# Mutating a nanobody against a Leptospira DUF192 protein

The target is a DUF192 domain-containing protein from Leptospira, and the binder is a nanobody.

Target sequence (possibly one domain of the protein): MKTRIGILLVLLTLSVCKQAESFPSQTNTPEVLFGSVADRVLKLEIANNPSTRATGLMYRTKLGEDEGMLFVFPRPDYLSFWMKNTLIPLSIGYFSEDMRLLESFDMKPNQTEEVYNARKPAMYALEVNQGWFAKHKIGKDAVLTLERKVSARD

Starting nanobody, numbered sequentially from its first residue: QVQLAETGGGLVQPGGARTLSCAASESTIVFGLMGWYRQAPGKPRELVAEILNTGVAVYGDSLKGRFTISRDNAANTVNLQMNNLAPEDTALYYCNAAARVGSKPYEYWGQGTQVTVSS

Folding the sequences together gives this model.
């Protein structure tokens, strides 16, 4: 062992973070996985830390028909979103800790006068192209399923 | 609460350069977006440049090429390098910082720093 850290040699290559697992990722490379709401499959970009949640889909110019961003929080809370610098027409779905749809809103691009508030504590928020929930007749209590477990990293 | 402190304003000759800097007072706040707006007398406030915490930058239509924005996420600071300044760049420059989401989405504005380009 490098002595102590010797550890480290393993490390050194220090490129890197051989300690990557002991540090949060700083690459800002989005984590992507598949999930579904009811039986509708989505390719999801994951926002599960303060940095990725703070940016969301700001300035993105496109989102595929069955693509979305899943925001993951460390605990249920009364979540709020707005559309500052968010160019794509979106719908947001708020999900309970048990991963069931509580409610959804259509959100107007670039709109900052209205804030879209969860009316019940939510632990997940899903952003998709506007109208996606209605198009697929997805309503309250629809189940969000992910191909692997995802937790907040804060 | 959070305050955005702008520095770097002042008087400059045409063709000159300036760097504006803005720092947020609270290090625990995470901003998805930081940037600069400006307002000249009698005109509406307009976007100069803004930058996501990912490093993606967006510039106002008439300003691209002369100005460069950068940020340091760990320091909660944003900088605007302004080159080849002209009288039409004379304005009050405001720092802006915002996030999409949280218990409440949030946005903050600095008090502004004056840049004056004299002939």
């Amino acid at each position: 062992m490098k002595t102590r850290i010797g550890i480290l040699l393993v490390l050194l290559t220090l490129s890197v973070c051989k300690q990557a697992e002991s540090f949060p990722s700083q690459t800002n490379t989005p984590e992507v996985l598949f999930g579904s709401v009811a039986d509708r499959v989505l390719k999801l970009e994951i926002a599960n830390n303060p940095s990725t949640r703070a940016t969301g889909l700001m300035y993105r110019t496109k989102l595929g028909e069955d693509e979305g961003m899943l925001f993951v929080f460390p605990r249920p809370d009364y979540l709020s979103f707005w559309m500052k610098n968010t160019l794509i027409p979106l719908s947001i779905g708020y999900f309970s800790e048990d991963m069931r749809l509580l409610e959804s809103f259509d959100m107007k691009p670039n709109q900052t006068e209205e804030v879209y508030n969860a009316r019940k504590p939510a632990m997940y928020a899903l952003e998709v192209n506007q109208g996606w929930f209605a198009k697929h007749k997805i309503g309250k209590d629809a189940v969000l399923t992910l191909e692997r477990k995802v937790s907040a990293r804060d | 609460q959070v305050q955005l402190a702008e520095t770097g304003g002042g008087l400059v000759q045409p063709g000159g350069a300036r760097t504006l800097s803005c720092a947020a007072s609270e290090s625990t706040i995470v901003f998805g977006l930081m940037g600069w707006y400006r307002q000249a007398p009698g005109k509406p406030r307009e976007l100069v440049a803004e930058i996501l915490n990912t490093g993606v930058a967006v510039y106002g239509d008439s300003l691209k090429g002369r100005f460069t924005i950068s940020r340091d996420n760990a320091a909660n600071t944003v900088n605007l390098q302004m080159n080849n300044l002209a009288p039409e760049d004379t304005a009050l420059y405001y720092c802006n910082a915002a996030a999409r989401v949280g218990s409440k989405p949030y946005e903050y504005w600095g008090q502004g720093t004056q840049v004056t380009v004299s002939s």

Every structure and every binding outcome below was computed from predicted interfaces; none has been measured.

## p.Asn53Ala and p.Val101Gln

The first variant changed two of the nanobody's loops. In CDR2, Asn53 hydrogen-bonded to target Ser51 and Thr55. In CDR3, Val101 sat against target Arg53, Phe71, Phe73 and Phe81. One mutation replaced Asn53 with a small apolar residue, and the other replaced Val101 with a polar one.

The pair was predicted to impair binding, so the starting design remained the running best. Ala53 kept only faint contact with Ser51 and Thr55, while Gln101 lost Phe71. Alanine cannot form the side-chain hydrogen bonds of asparagine, and polar glutamine probably suits a phenylalanine-rich surface less well than valine. The two effects cannot be separated here.

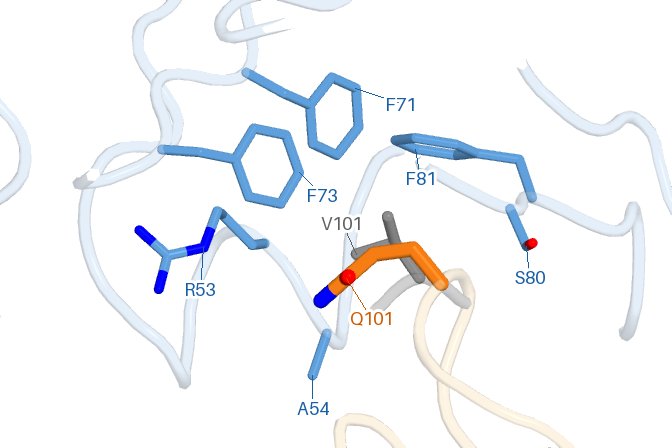
Close-up of p.Val101Gln, with the old side chain in gray, the new one in orange, and target residues including Arg53, Phe71, Phe73 and Phe81 in blue. Here and below, any dashes link polar atoms that lie close in one sampled model; only those that persist from model to model count as bonds in the text.

## p.Thr28Phe

This variant carried a single mutation in CDR1. Thr28 had no steady contact with the target, and the mutation put a large aromatic ring in place of its small polar side chain.

The modelled interface improved, and p.Thr28Phe was carried forward into the running best. Yet Phe28 had no steady target contact either, so the contacts do not explain the gain.

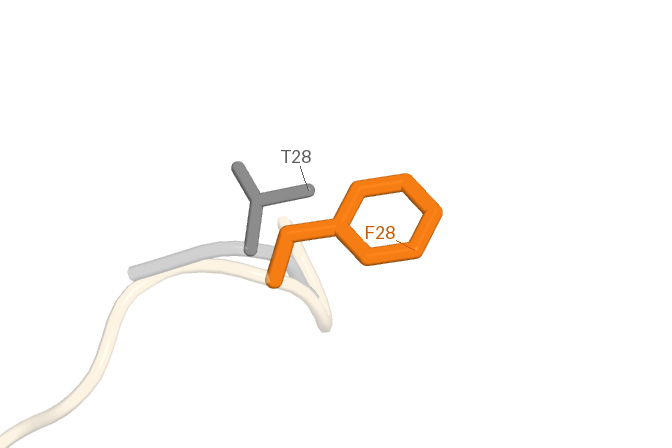
Close-up of p.Thr28Phe, where no target residue is close enough to be drawn.

## p.Asn53Leu and p.Glu107Lys

The next variant returned to Asn53, with its hydrogen bonds to target Ser51 and Thr55, and replaced it with leucine. It also changed Glu107, near the end of CDR3, which formed a salt bridge with target Lys84 and lay against target Trp82. Lysine there reversed the charge.

Binding was predicted to be impaired severely, and neither mutation was kept. The model gave no reliable placement for the altered residues, so their new contacts cannot be read. A likely contributor is charge: a binder lysine would repel Lys84, where glutamate had attracted it.

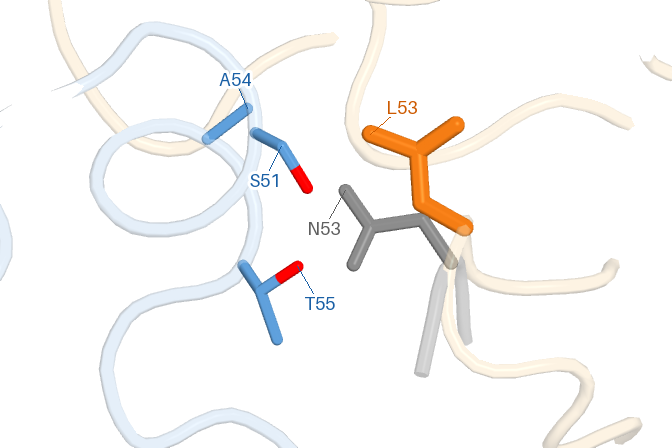
Close-up of p.Asn53Leu, with target residues Ser51, Ala54 and Thr55 drawn.

## p.Val30Met and p.Leu33Ile

Both mutations in this variant fell in CDR1 and swapped one apolar side chain for another. Val30 rested on target Pro50 and Ser51; Leu33 touched target Met58 and Asn85.

Predicted binding was essentially unchanged, and the running best stood. Met30 gave up Pro50 and Ser51 for a weak contact with Ala54, while Ile33 kept both of its partners and added Tyr59. Since all four side chains are apolar, the similar outcome is plausible, though small opposing effects could be hidden in the pair.

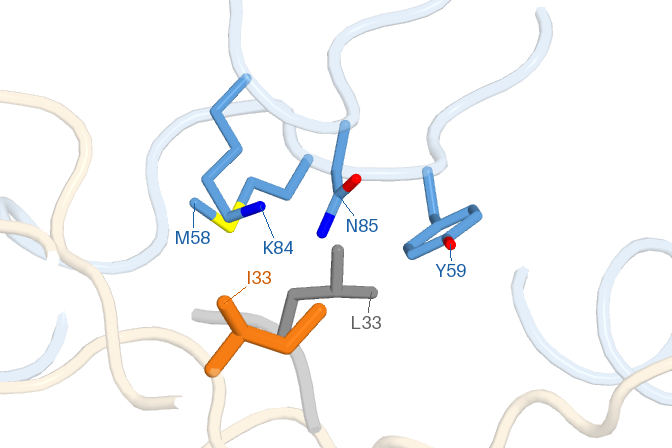
Close-up of p.Leu33Ile, with target residues Met58, Tyr59, Lys84 and Asn85 drawn.

## p.Val101Met and p.Gly102Ser

Two neighbours in CDR3 changed together. Val101 lay against target Arg53, Phe71 and Phe81. Gly102 made a backbone-to-backbone hydrogen bond with target Ser80.

This pair was predicted to impair binding and was set aside. Met101 still reached Arg53, Phe81 and also Phe73, but Ser102 lost the backbone hydrogen bond and kept only slight contact with Leu79 and Ser80. That lost bond may account for part of the decline; the methionine's share is unknown.

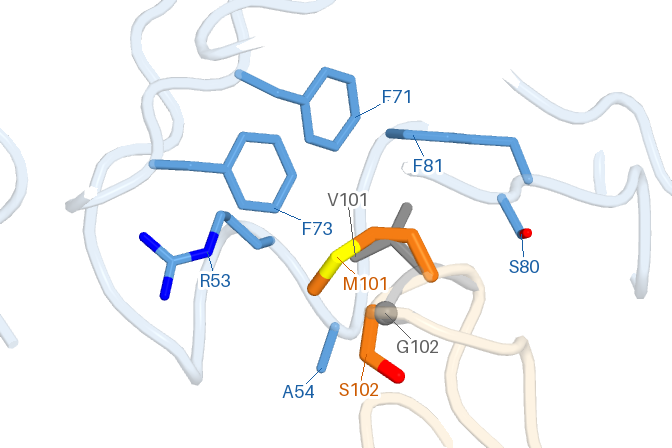
Close-up of p.Val101Met and p.Gly102Ser, with target residues including Arg53, Phe73, Ser80 and Phe81 drawn.

## p.Leu33Ala and p.Thr54Asn

Here Leu33 of CDR1, in contact with target Met58 and Asn85, was cut back to alanine. In CDR2, Thr54, which had no steady target contact, became asparagine.

The modelled interface improved, and both mutations joined the running best. Ala33 kept Met58 but lost Asn85, and Asn54 still made no steady contact. Elsewhere, the binder's Tyr106 gained target Trp82 and Val115, while Val101, Ser103 and Pro105 each lost a contact. The smaller side chain may have let the interface settle differently, but these mixed changes do not clearly explain the gain.

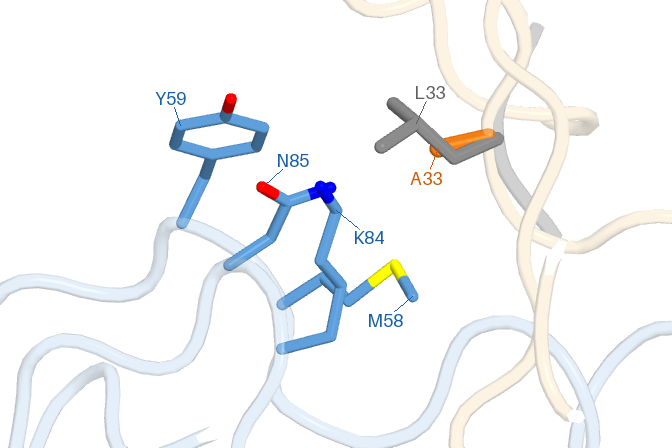
Close-up of p.Leu33Ala, with target residues Met58, Tyr59, Lys84 and Asn85 drawn.

## p.Asn53Leu, p.Val58Ile and p.Val101Thr

This variant made three changes to the running best. Asn53 hydrogen-bonded to target Ser51 and Thr55, Val58 in CDR2 touched target Tyr59, and Val101 in CDR3 contacted target Arg53, Phe73 and Phe81.

Overall, predicted binding barely moved, and the running best was retained. Leu53 kept an apolar contact with Ser51, Ile58 still met Tyr59, and Thr101 held Arg53 and Phe81 while its side chain hydrogen-bonded to the backbone of Ser80. Gly102, however, lost its own backbone bond to Ser80. Threonine's polar group perhaps offset some losses, but the three mutations cannot be ranked individually.

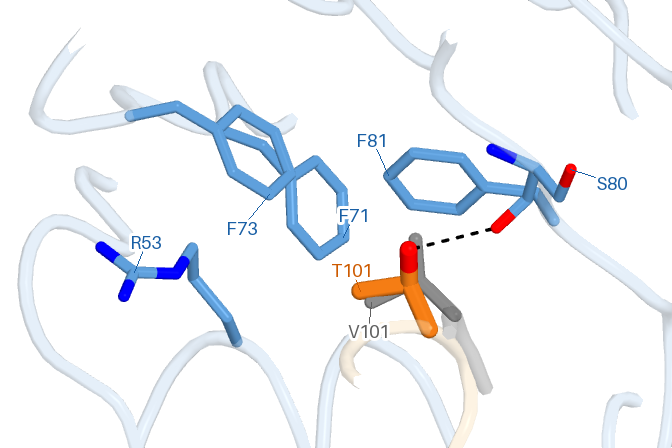
Close-up of p.Val101Thr, the old binder laid onto the new pose, with target residues including Arg53, Phe73, Ser80 and Phe81 drawn.

## p.Arg100Met

One CDR3 residue changed. Arg100 was richly connected: its backbone hydrogen-bonded to target Ala54 and Trp82, and its side chain hydrogen-bonded to Thr86 and the backbone of Trp82 and formed a salt bridge with Glu127.

Alone, this mutation was predicted to impair binding severely, and arginine stayed. Met100 retained the backbone bond to Ala54 and touched Ala54, Met58 and Trp82, but the salt bridge and side-chain hydrogen bonds were gone. Uncharged methionine can replace neither, which probably explains much of the loss.

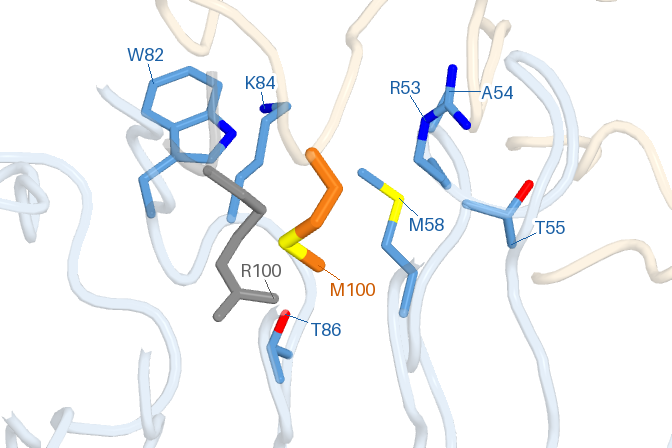
Close-up of p.Arg100Met, with target residues including Ala54, Met58, Trp82 and Thr86 drawn.

## p.Phe31Tyr, p.Tyr59Asp and p.Tyr106Trp

Three positions changed at once. Phe31 in CDR1 grazed target Ala54, the binder's own Tyr59 in CDR2 had no steady target contact, and Tyr106 in CDR3 lay against target Ser80, Trp82 and Val115.

The modelled interface deteriorated, and none of the three was adopted. Tyr31 and Trp106 kept the contacts of their predecessors, and Asp59 made none. The one recorded loss was the backbone hydrogen bond between Gly102 and target Ser80, which may have contributed. No single mutation can be blamed.

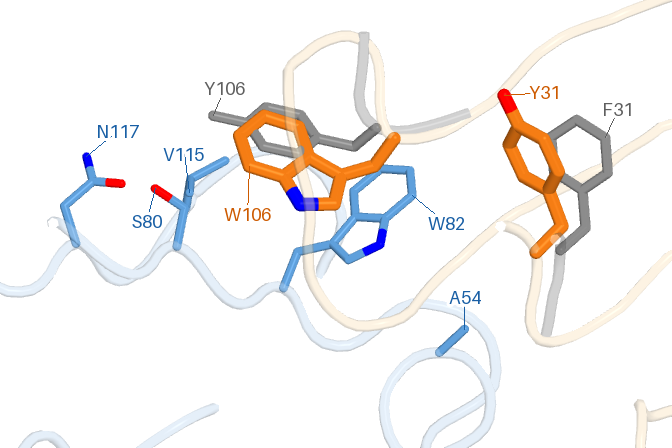
Close-up of p.Tyr106Trp and p.Phe31Tyr, with target residues including Ala54, Ser80, Trp82 and Val115 drawn.

## p.Val56Leu

This CDR2 mutation lengthened an apolar side chain. Val56 had no steady contact with the target.

The change left predicted binding about where it was, so valine stayed in the running best. Leu56 made no steady contact either, consistent with a conservative swap away from the interface.

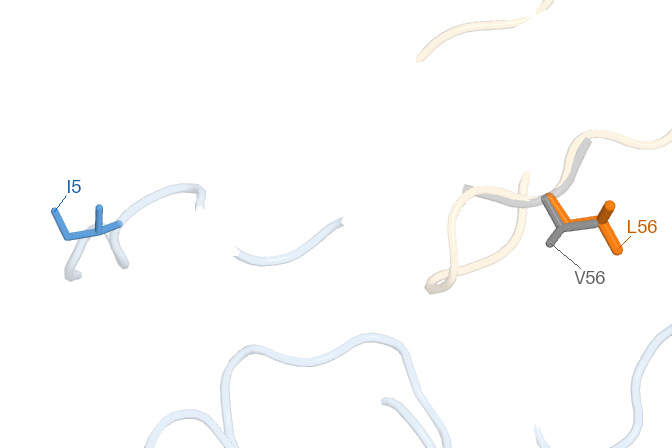
Close-up of p.Val56Leu, with target residue Ile5 drawn.

## p.Val56Met and p.Ala98Leu

Val56, still without steady target contact, became methionine. In CDR3, Ala98, which touched target Lys84, became the bulkier leucine.

Together they were predicted to impair binding, and neither was kept. Met56 only brushed Tyr59, whereas Leu98 reached Met58, Trp82 and Lys84. More contact therefore did not mean a better prediction. Leucine's extra bulk may have been poorly accommodated, but the contacts do not show it.

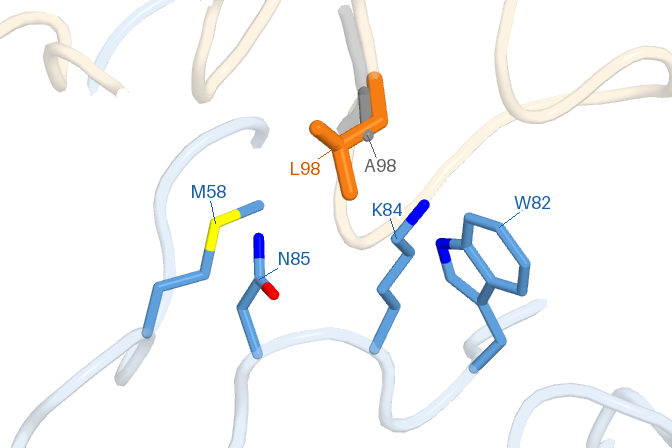
Close-up of p.Ala98Leu, with target residues Met58, Trp82, Lys84 and Asn85 drawn.

## p.Arg100Met, p.Val101Ile and p.Ser103Gly

This variant revisited p.Arg100Met with two CDR3 companions. Arg100 still held its salt bridge to target Glu127 and its hydrogen bonds to Ala54, Trp82 and Thr86. Val101 contacted target Arg53, Phe73 and Phe81, and Ser103 had no steady target contact.

This time the combination was predicted to improve binding, and all three mutations entered the running best. The pose shifted: Met100 took over Arg53, Phe73 and Phe81, while Ile101 had no steady target contact. Gly103 formed a backbone-to-backbone hydrogen bond with Ser80, and the side chains of Asn96 and Lys104 gained hydrogen bonds to Lys84 and the backbone of Tyr78. Methionine's long apolar side chain plausibly suits the two phenylalanines, but the gain belongs to the set.

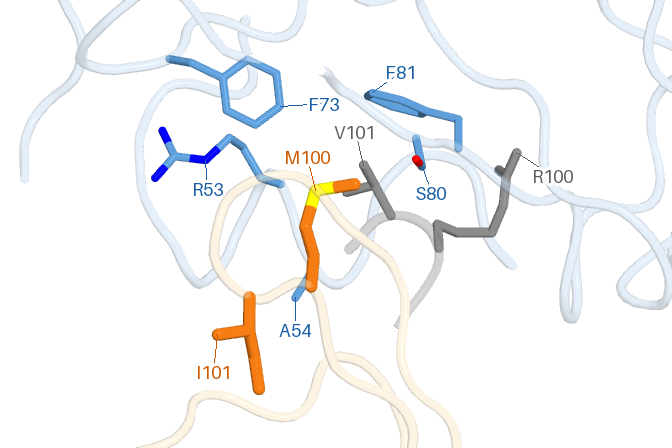
Close-up of p.Arg100Met and p.Val101Ile, the old binder laid onto the new pose, with target residues including Arg53, Phe73 and Phe81 drawn.

## p.Gly103Gln, p.Lys104Ala and p.Tyr106Gly

Three more CDR3 positions changed. Gly103 held its backbone bond to target Ser80, Lys104 hydrogen-bonded to the backbone of target Tyr78 and touched Ser80, and Tyr106 only skimmed target Trp82.

Binding was predicted to be impaired severely, and the running best was left intact. Gln103 merely grazed Ser80, Ala104 had no steady contact, and Gly106 changed little. The pose shifted again, costing Asn96 its bond to Lys84. Alanine cannot replace lysine's hydrogen bond, a probable part of the loss.

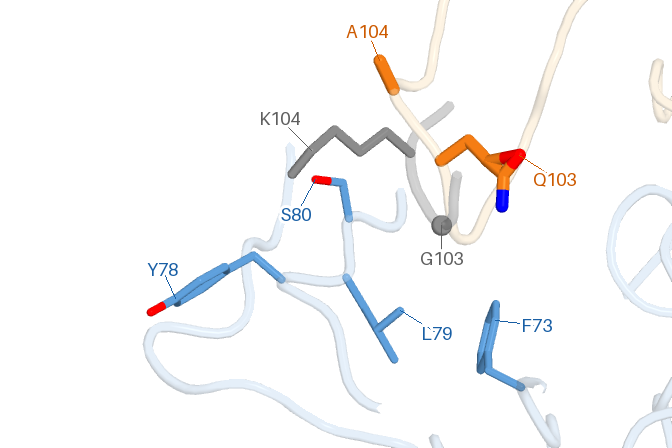
Close-up of p.Gly103Gln and p.Lys104Ala, with target residues Phe73, Tyr78, Leu79 and Ser80 drawn.

## p.Val30Trp

A single CDR1 mutation put the largest aromatic side chain where Val30 had rested on target Pro50 and Ser51.

The modelled interface deteriorated, and valine was kept. Trp30 held Pro50 but lost Ser51. With the pose shifted, Asn53 lost its hydrogen bond to the Ser51 backbone and Ala98 lost Trp82, despite new contacts elsewhere. Tryptophan's size probably disturbed its surroundings.

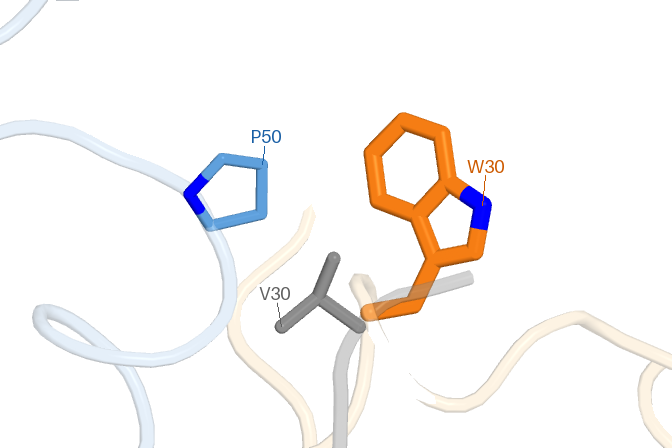
Close-up of p.Val30Trp, the old binder laid onto the new pose, with target residue Pro50 drawn.

## p.Gly32Asn, p.Glu50Pro and p.Leu52Tyr

The last variant altered Gly32 in CDR1, which lightly touched target Ala54 and Thr55, and two CDR2 residues. Glu50 hydrogen-bonded to target Tyr59 and Asn85, and Leu52 lay against target Thr55, Met58 and Tyr59.

The trio was predicted to impair binding severely, and none was carried forward. No dependable placement emerged for the new residues. Proline cannot supply glutamate's side-chain hydrogen bonds, a likely contributor, though the other changes may matter as much.

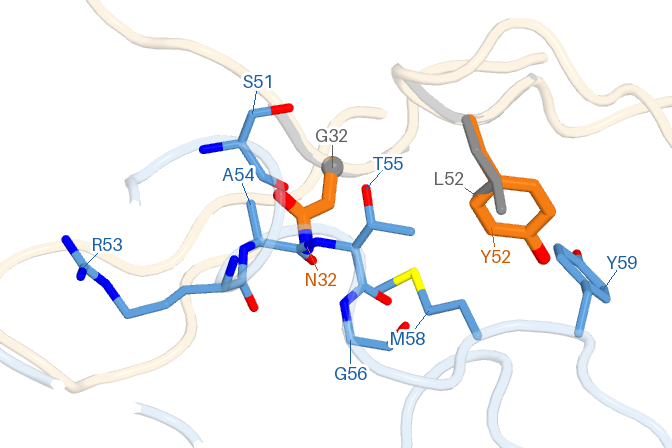
Close-up of p.Leu52Tyr and p.Gly32Asn, the variant laid onto the earlier design's pose, with target residues including Thr55, Met58 and Tyr59 drawn.

## The final design

The overall best was the variant that introduced p.Arg100Met, p.Val101Ile and p.Ser103Gly on top of p.Thr28Phe, p.Leu33Ala and p.Thr54Asn. Its binding was predicted to be far better than that of the starting design.

Final nanobody: QVQLAETGGGLVQPGGARTLSCAASESFIVFGAMGWYRQAPGKPRELVAEILNNGVAVYGDSLKGRFTISRDNAANTVNLQMNNLAPEDTALYYCNAAAMIGGKPYEYWGQGTQVTVSS

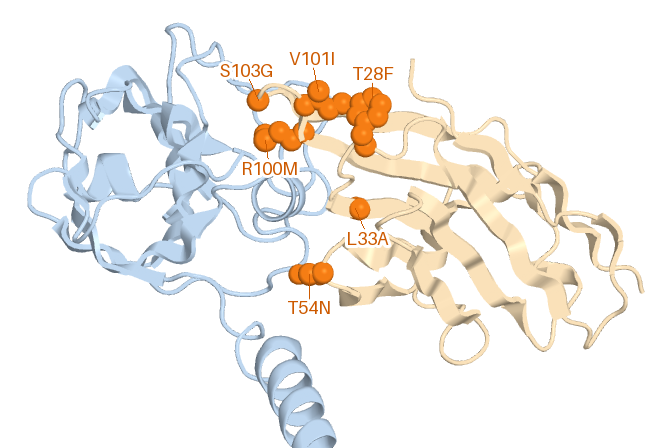
The whole final complex, with the target in pale blue, the binder in pale orange, and the side chains that differ from the start as orange spheres.

## What this target wants from a binder

The predictions favored an apolar CDR3 side chain against target Arg53, Phe73 and Phe81. Met100 filled that role in the final design, but p.Arg100Met failed alone, so it should be considered only with its companions. At position 101, glutamine and methionine both appeared in worse pairs, and threonine in a neutral trio.

Around target Ser80 and Tyr78, they favored backbone hydrogen bonding from a CDR3 glycine and a lysine at 104. At target Lys84, a negative charge such as Glu107 looked best, and a positive one is best avoided, although p.Glu107Lys was never tested alone.

In CDR2, Glu50 and Leu52 served target Tyr59, Asn85, Thr55 and Met58 with a hydrogen-bonding and an apolar side chain; replacing both, along with Gly32, was strongly disfavored. Asn53 bonded well to Ser51 and Thr55, yet leucine was tolerated in one combination.

In CDR1, a modest apolar residue suited position 30, where tryptophan did worse. Small alanine at 33 came with a gain, but only alongside p.Thr54Asn. Finally, contact counts can mislead: Phe28 helped the prediction without touching the target, while the variant with Leu98 declined despite touching more of it.